Designing a minibinder for an FGAM synthase-like amidotransferase

How can one small protein suit a surface that mixes strand backbone, oily side chains and charged groups? Backbone needs hydrogen-bond partners in the proper geometry, hydrophobic patches need a matching shape, and charges need water or a polar partner. The target posing this problem is a phosphoribosylformylglycinamidine (FGAM) synthase-like amidotransferase family enzyme from Actinomycetes.

Target sequence: MLCESHLLPGALLPNAGLHFVCRDQRLRVENAETAWTSEYNEGQELVIPVKNRDGRYTADRETLIELADSGRIVARYLDLNPNGSLDDIAGICNEAGNVVGLMPHPEHAVESLTGPSTDGLGFFTSIVKRLVNA

Starting 79-residue minibinder: QNWFYLAVNPKPNGGIMASSFSDGNKYDAPIFFGFDDDDEDDDDDDDDDDDDLRRRRRRWYLRMRRIFRLALREVLRRQ

Predicted structure:
Amino acid sequence: MLCESHLLPGALLPNAGLHFVCRDQRLRVENAETAWTSEYNEGQELVIPVKNRDGRYTADRETLIELADSGRIVARYLDLNPNGSLDDIAGICNEAGNVVGLMPHPEHAVESLTGPSTDGLGFFTSIVKRLVNA
Amino acid sequence: QNWFYLAVNPKPNGGIMASSFSDGNKYDAPIFFGFDDDDEDDDDDDDDDDDDLRRRRRRWYLRMRRIFRLALREVLRRQ
């Protein structure tokens, strides 16, 4: 799972309640300064699908504190925590901000005809704009 | 799908990697801009379990490439 990739700290465990979660989920952007989130504003609210059985983010207390203090929490769940993730964490980044991991699926929210919103498109335009202007 | 990674190589001309993990399987999409004639659509009917995974990985790659092309068009249109 996440720890096995060695890109990001923590792990994804089975969802609280031990069942498959499939919903269009409200999120809050917590850090809009990463390579993948620069097209958003801090505090922006998104609707992006969550679809998984093992989406409960967990880490030890020191890791959770460090993530929060260093601005490495990229998104949190709003209104409803669908899976029991600690601190409502829906996505985190590495220290440099060039790697982002998300439990929601922004690739299913890029076109209004095929998804619940276009709120996921900004993840892709953020990095593309950066590369075009580099 | 448990976790969606978005990663970029820190070097100036680094590539992009969009990855997903599902059912114990990793799905990778390395993306380069400026060249796109390596479309593979002969993921043929060999057999059985590994052919299904190969088709799912190909579908993931094609989806990501389409999305990044969409994003590129949108960024260029806004300029």
């Amino acid at each position: 799972m996440l720890c096995e990739s060695h890109l990001l700290p923590g792990a994804l465990l089975p969802n609280a309640g031990l069942h498959f979660v499939c919903r269009d989920q409200r999120l809050r952007v917590e850090n809009a300064e990463t390579a993948w989130t620069s097209e958003y504003n801090e505090g922006q609210e998104l609707v992006i699908p969550v679809k998984n059985r093992d989406g409960r983010y967990t880490a030890d207390r020191e890791t959770l504190i460090e993530l929060a203090d260093s601005g490495r929490i990229v998104a949190r769940y709003l209104d409803l925590n669908p899976n029991g993730s600690l601190d409502d964490i829906a996505g985190i980044c590495n220290e440099a901000g060039n790697v982002v991991g998300l439990m929601p699926h922004p690739e299913h929210a890029v076109e209004s005809l095929t998804g619940p919103s276009t709120d996921g498109l900004g993840f892709f335009t953020s990095i593309v704009k950066r590369l075009v202007n580099a | 799908q448990n976790w969606f990674y978005l990663a970029v190589n820190p070097k100036p001309n680094g590539g992009i990697m969009a990855s997903s993990f599902s059912d114990g399987n990793k799905y990778d999409a390395p993306i380069f801009f400026g060249f796109d004639d390596d479309d593979e659509d002969d993921d043929d009917d060999d057999d059985d379990d590994d052919d299904d995974l190969r088709r799912r990985r190909r579908r993931w790659y094609l989806r990501m490439r389409r999305i990044f092309r969409l994003a590129l068009r949108e960024v260029l249109r806004r300029q």

Every structure here is computed, and each binding outcome is judged from those models rather than measured. In the starting model, the binder's first strand pairs with a target strand, while its helix lies across neighboring helix and loop residues. Residues belong to the binder unless marked as the target's, and each trial is built on and compared with the best design so far.

1. P10A, L70Q and V75S come together. Loop residue P10 has no steady contact; in the helix, L70 touches target E111, and V75 meets target T125, V128 and K129. Would I regret ordering this set? Prediction: Probably; binding gets worse, and the starting design stays. Q70 hydrogen-bonds to the backbone of target V110 and touches target L121, but S75 keeps only target K129. Lost hydrophobic packing may be responsible, though no substitution is isolated.

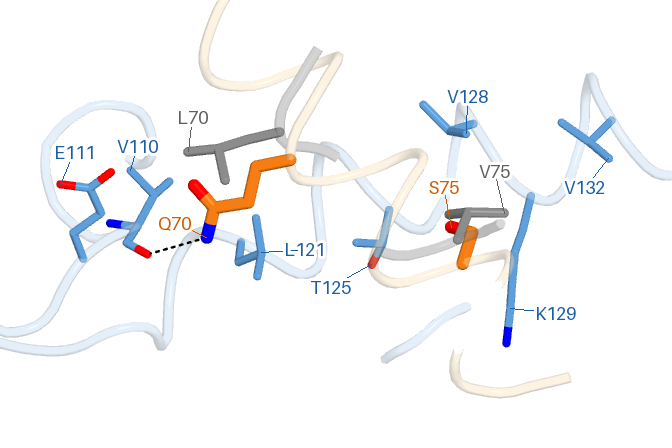
V75S and L70Q near target V110, L121, T125 and K129, with old side chains gray, new ones orange and target residues blue. The close-ups each come from a single predicted structure, whose polar contacts are dashed; the text counts only contacts that most of the models share.

2. Helix residue I67 rests against target E107, V110 and F124. How would I67W change engagement with the target? Prediction: It weakens engagement greatly and is dropped. W67 loses target V110, while W60 and M64 lose target E107 and R63 loses its hydrogen bond to target H108. The bulky indole probably props this part of the helix away.

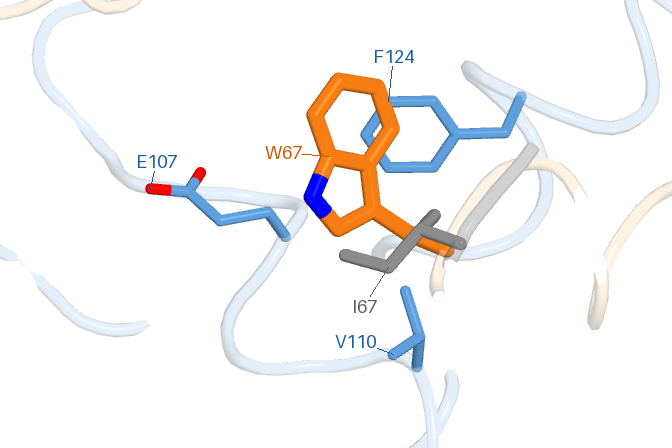
I67W beside target E107, V110 and F124.

3. Y5, in the first strand, lies against target L7, L8 and G101. Does Y5T reduce affinity for the target? Prediction: No, affinity seems to increase, and Y5T is carried forward. T5 only grazes target V99, V100 and G101, while N2 gains contact with target N52. Small, beta-branched threonine favors strand geometry and may let the paired strands settle more comfortably.

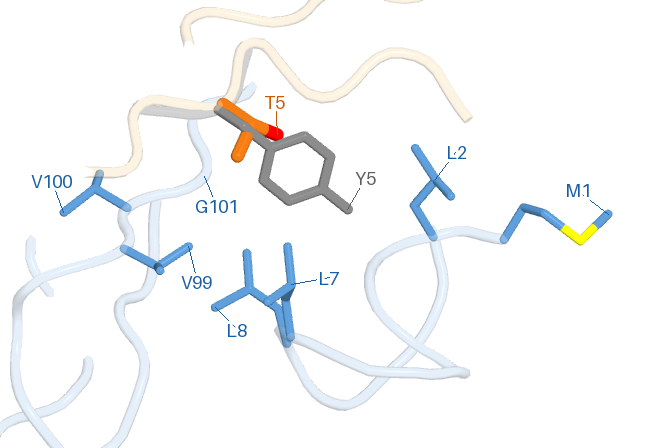
Y5T with target L7, L8, V99, V100 and G101.

4. F4L, N13P and S20T come together. First-strand F4 pairs with the backbone of target L102 and touches target P106, E107 and F124. Loop residue N13 has no steady contact, and second-strand S20 brushes target H105. Is this an order I'd regret? Prediction: No, it improves binding, and all three are kept. L4 retains the backbone bond and nestles against target L102 and P106, Q1 and N2 gain contacts with target H105, and P13 and T20 have no steady partner. Leucine may fit more easily, but the credit cannot be divided.

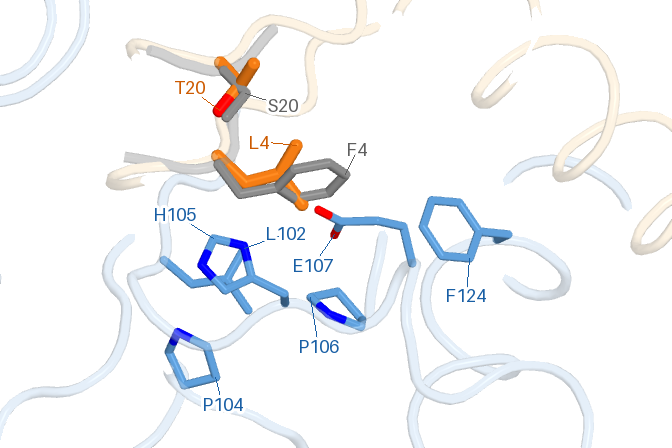
F4L and S20T near target L102, H105, P106 and F124.

5. Q79, at the binder's C-terminus, hydrogen-bonds to target N133. How would Q79R change engagement? Prediction: It leaves engagement about the same and is not kept. Arginine bonds to the same partner, although R63 loses its hydrogen bond to target H108. Either long polar side chain seems adequate here.

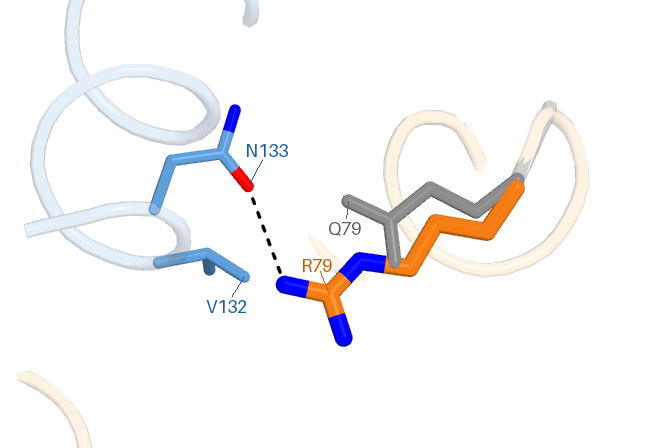
Q79R beside target V132 and N133.

6. R78, near the helix's end, forms a salt bridge with target E39. Does R78K reduce affinity? Prediction: No, affinity seems steady, and R78 stays. Lysine finds no lasting partner, while T5 picks up target E4. The bridge may be worth little, as is common when water competes for both charges.

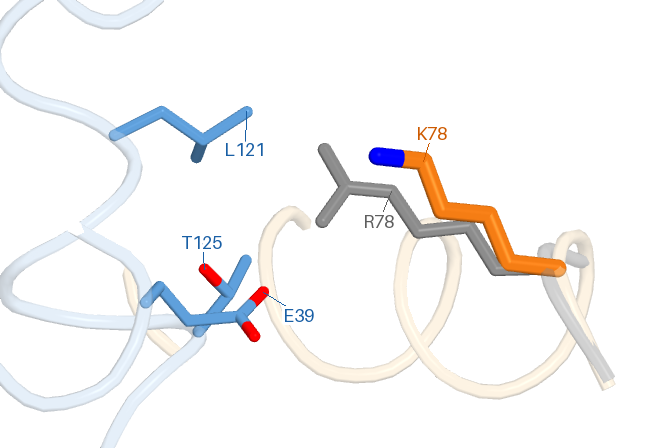
R78K with target E39, L121 and T125.

7. Second-strand F21 touches target M1; in the helix, L72 touches target V128 and R78 pairs with target E39. Would I regret ordering F21L, L72A and R78H together? Prediction: Not really; binding is essentially unchanged, and none is adopted. L21 still meets target M1, A72 only skims target V128, H78 loses the bridge, and Q79 releases target N133. These contacts appear secondary, although opposing effects could cancel.

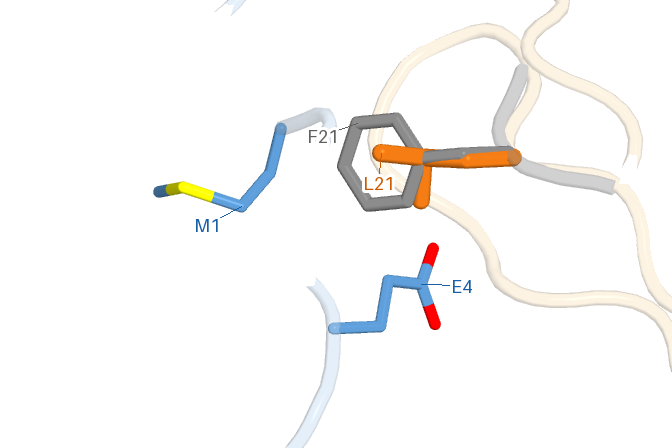
F21L beside target M1 and E4.

8. N2, early in the first strand, hydrogen-bonds through its backbone to target H105. How would N2M change engagement? Prediction: Engagement stays about level, so N2 remains. Methionine lies against target M1 and D54 instead, and the new packing may simply offset the lost bond.

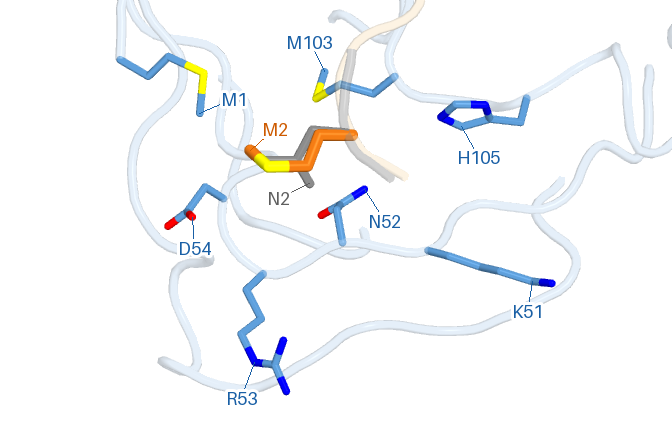
N2M with target M1, D54 and H105.

9. Helix residue E74 leans on target T125. Does E74R reduce affinity? Prediction: No, affinity seems steady, and the substitution is set aside. Arginine makes only glancing contact with target L121 and T125. Tolerance of a reversed charge suggests that electrostatics matter little at this position.

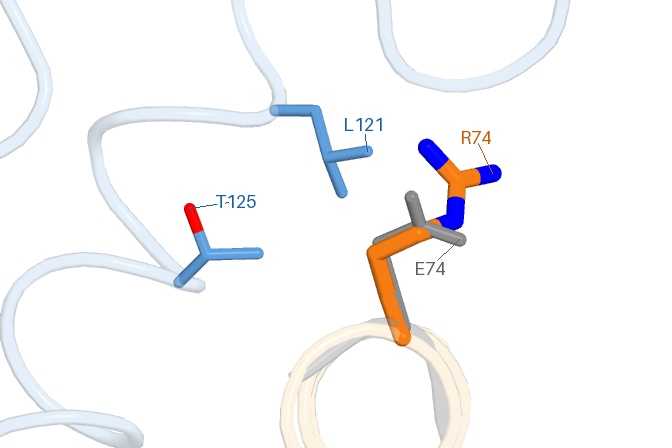
E74R beside target L121 and T125.

10. First-strand A7 touches target V99, second-strand F21 touches target M1, and helix residue R66 forms a salt bridge with target E111. Would I regret ordering A7I, F21M and R66Y together? Prediction: Probably; binding gets far worse, and the set is dropped. The binder shifts, and I7 makes backbone bonds with target V100 and L102, previously the partners of L6 and L4. M21 loses contact, while Y66 touches and hydrogen-bonds to target E111. The strand appears to slip out of register, though no single substitution can be blamed.

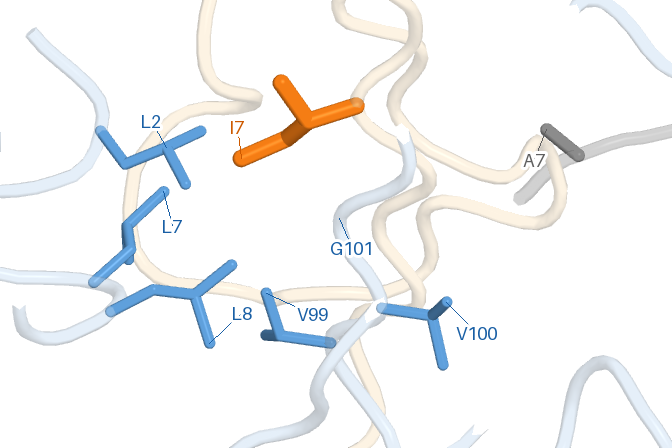
A7I near target V99, V100 and G101, with the earlier binder overlaid on the variant's pose.

11. First-strand W3 sits among target C3, L12, I92, G101, L102 and M103. How would W3M change engagement? Prediction: It weakens engagement sharply, so W3 stays. The binder adopts a different placement, with no steady contact from M3. A slim, flexible methionine probably cannot fill the hydrophobic space that the broad indole occupies.

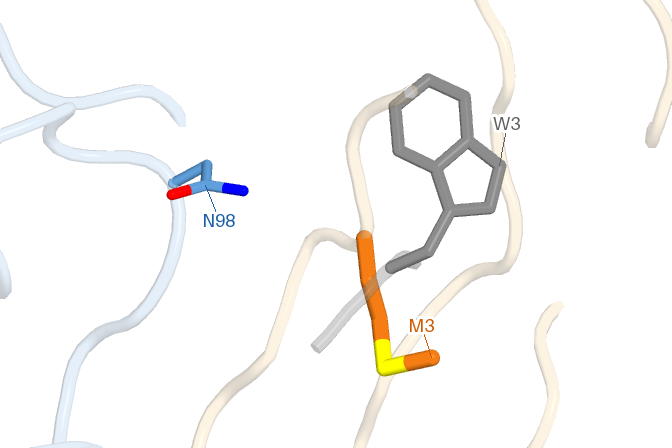
W3M near target N98, with the earlier binder overlaid on the variant's pose.

12. First-strand L6 contacts target W36, F123 and F124, and its backbone bonds to target W36 and V100. Does L6Q reduce affinity? Prediction: Yes, affinity seems to fall steeply, and L6 is retained. The binder sits differently, leaving Q6 without a stable partner. Burying a polar amide among aromatic rings is likely too costly.

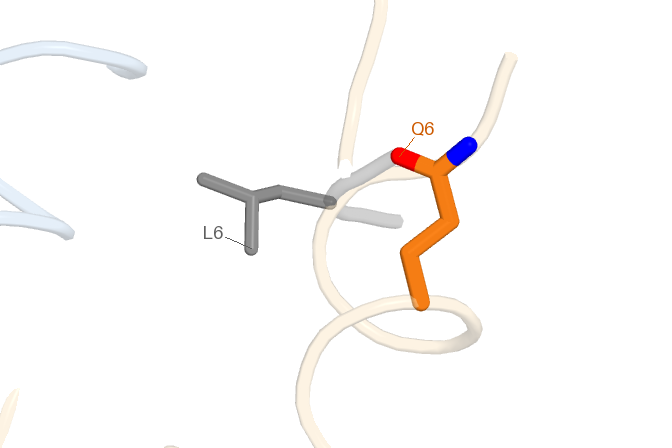
L6Q, with the earlier binder overlaid on the variant's pose.

13. V8, farther along that strand, touches target W36, N98 and I127 and makes backbone hydrogen bonds with target N98. Is V8E something I'd regret ordering? Prediction: Probably; binding gets much worse, and V8 stays. The binder docks another way, with E8 making no steady contact. This largely hydrophobic patch probably cannot compensate a carboxylate for losing its water.

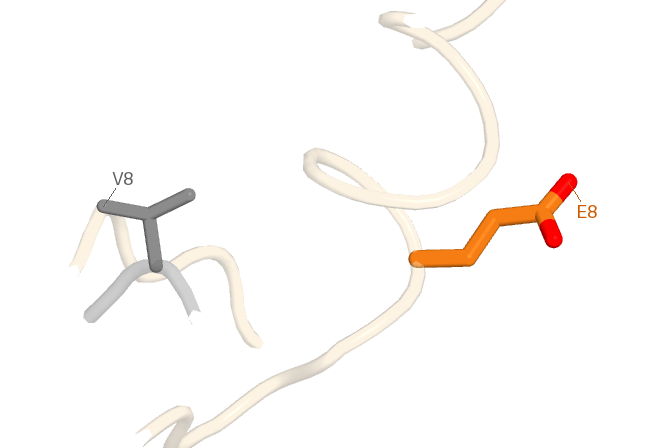
V8E, with the earlier binder overlaid on the variant's pose.

14. A7 lies between L6 and V8, against target V99. How would A7P change engagement? Prediction: It weakens engagement severely and is discarded. The binder takes a different position, and P7 has no lasting contact. Proline lacks an amide hydrogen and constrains the backbone, so it probably distorts the pairing strand.

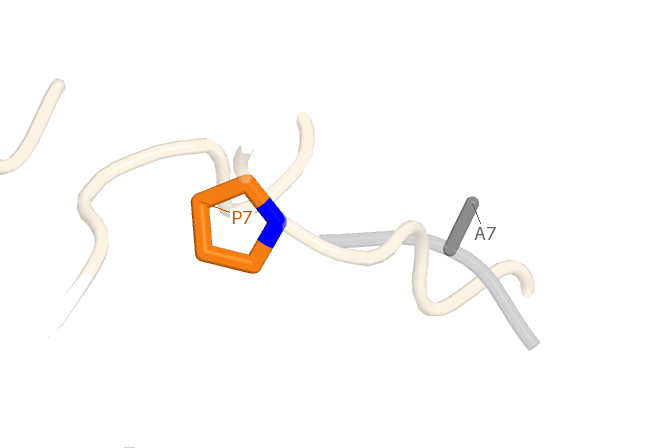
A7P, with the earlier binder overlaid on the variant's pose.

15. L6 faces the rings of target W36, F123 and F124. Does L6W reduce affinity? Prediction: Yes, affinity seems to decrease greatly, and leucine stays. W6 keeps those neighbors and reaches target P106 and E107, but the binder shifts. The backbone bond to target W36 disappears, Q1 and N2 lose target H105, and L4 no longer packs against target L102. Together with L6Q, this suggests a need for hydrophobicity within a size limit.

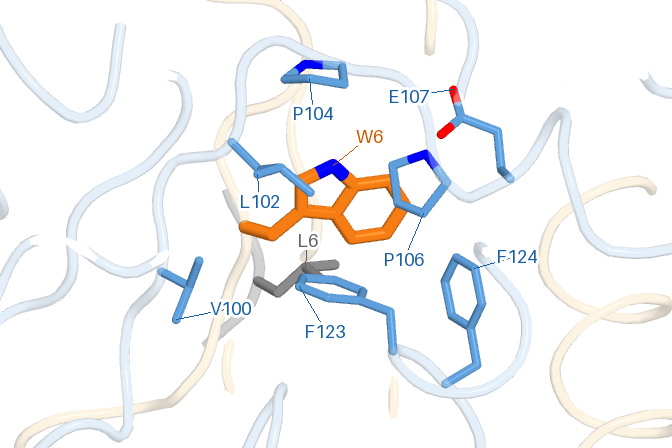
L6W among target V100, P106, E107, F123 and F124.

16. W3 occupies its hydrophobic site around target L12 and I92; on the helix, M64 touches target E107, and L70 meets target V110 and E111. Would I regret ordering W3N, M64T and L70Y together? Prediction: Probably; binding gets far worse, and none is kept. The binder cannot be placed reliably, so no contacts explain the result. Losing the indole is a plausible cause given W3M, but the helix substitutions may contribute.

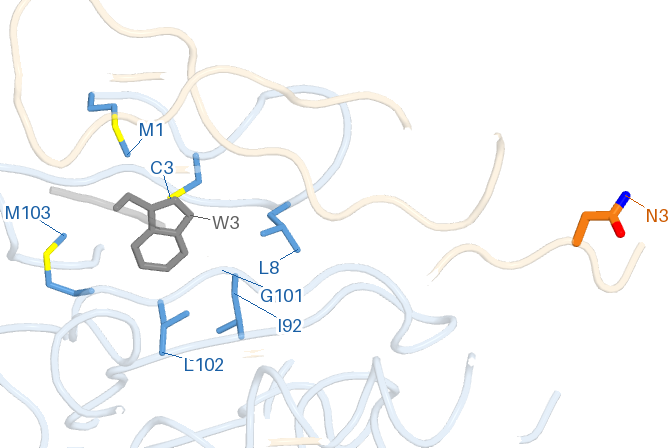
W3N near target C3, I92, L102 and M103, with the variant overlaid on the earlier design's pose.

17. N2 reaches target H105 through a backbone hydrogen bond. How would N2G change engagement? Prediction: It strengthens engagement and is carried forward. G2 keeps that bond, while L6 loses contact with target F124, so the contacts do not explain the gain. Glycine may allow a backbone conformation that is less comfortable for either asparagine or methionine.

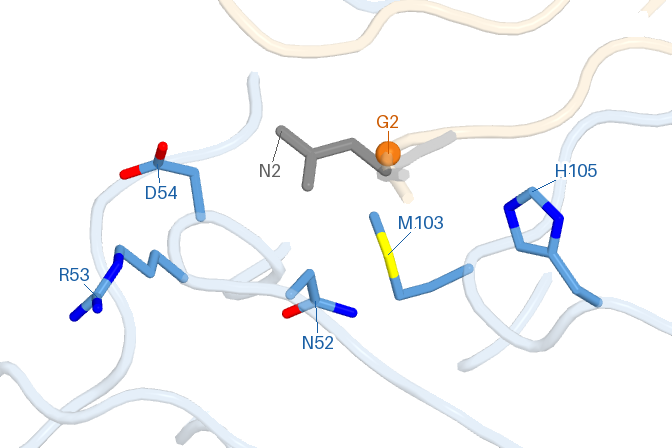
N2G with target N52, D54, M103 and H105.

18. K26, in the third strand, has no steady target contact. Does K26R reduce affinity? Prediction: No, affinity seems steady, and K26 remains. Arginine just brushes target S5, and L6 regains target F124. Exchanging one positive side chain for another at the interface's margin probably changes little.

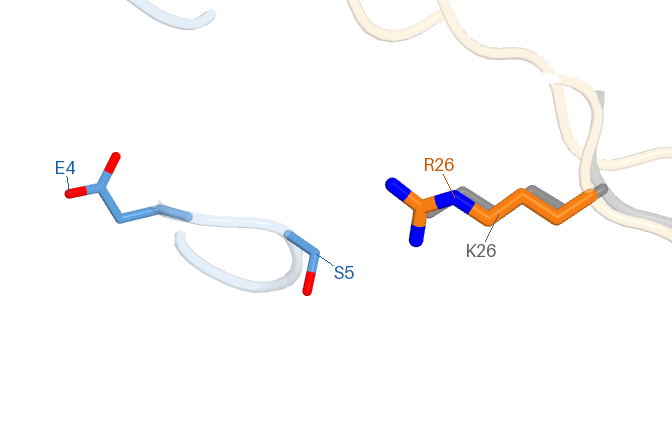
K26R beside target E4 and S5.

The best design overall comes from trial 17 and carries N2G, F4L, Y5T, N13P and S20T. It is predicted to bind far better than the starting design, and its interface is modelled with confidence.

Final sequence: QGWLTLAVNPKPPGGIMASTFSDGNKYDAPIFFGFDDDDEDDDDDDDDDDDDLRRRRRRWYLRMRRIFRLALREVLRRQ

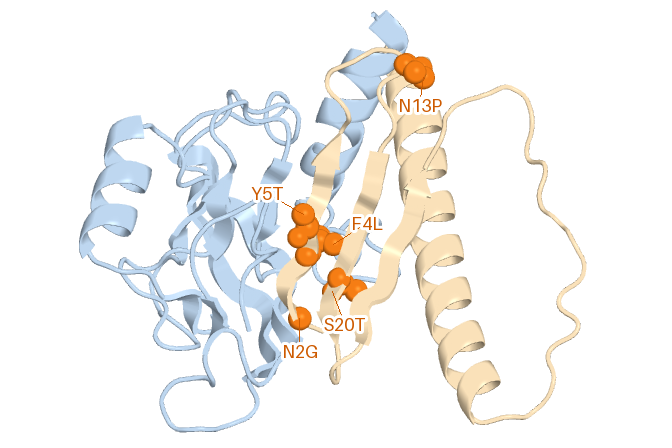
The whole final complex, with the target pale blue, the binder pale orange and side chains that differ from the start as orange spheres.

What does this target want from a binder? The predictions favor an undistorted first strand, with the backbones of L4, L6 and V8 paired to target L102, V100 and N98, respectively. They favor tryptophan at position 3 against target L12, I92 and M103, a medium-sized hydrophobe at 6 beside target W36, and a compact nonpolar residue at 8 against target W36 and I127. Around these anchors, smaller residues do well: glycine at 2, threonine at 5 and alanine at 7. Leucine suits position 4, although it is tested only alongside other substitutions.

On the helix, the predictions favor isoleucine over tryptophan at 67, against target V110 and F124, and more tentatively nonpolar residues at 70 and 75. Positions 26, 74, 78 and 79 tolerate the polar exchanges tried, without predicted benefit. The changes to avoid, by these models, are removing the indole at 3, putting polar or charged groups at 6 or 8, placing proline at 7, and crowding 6 or 67 with an oversized ring.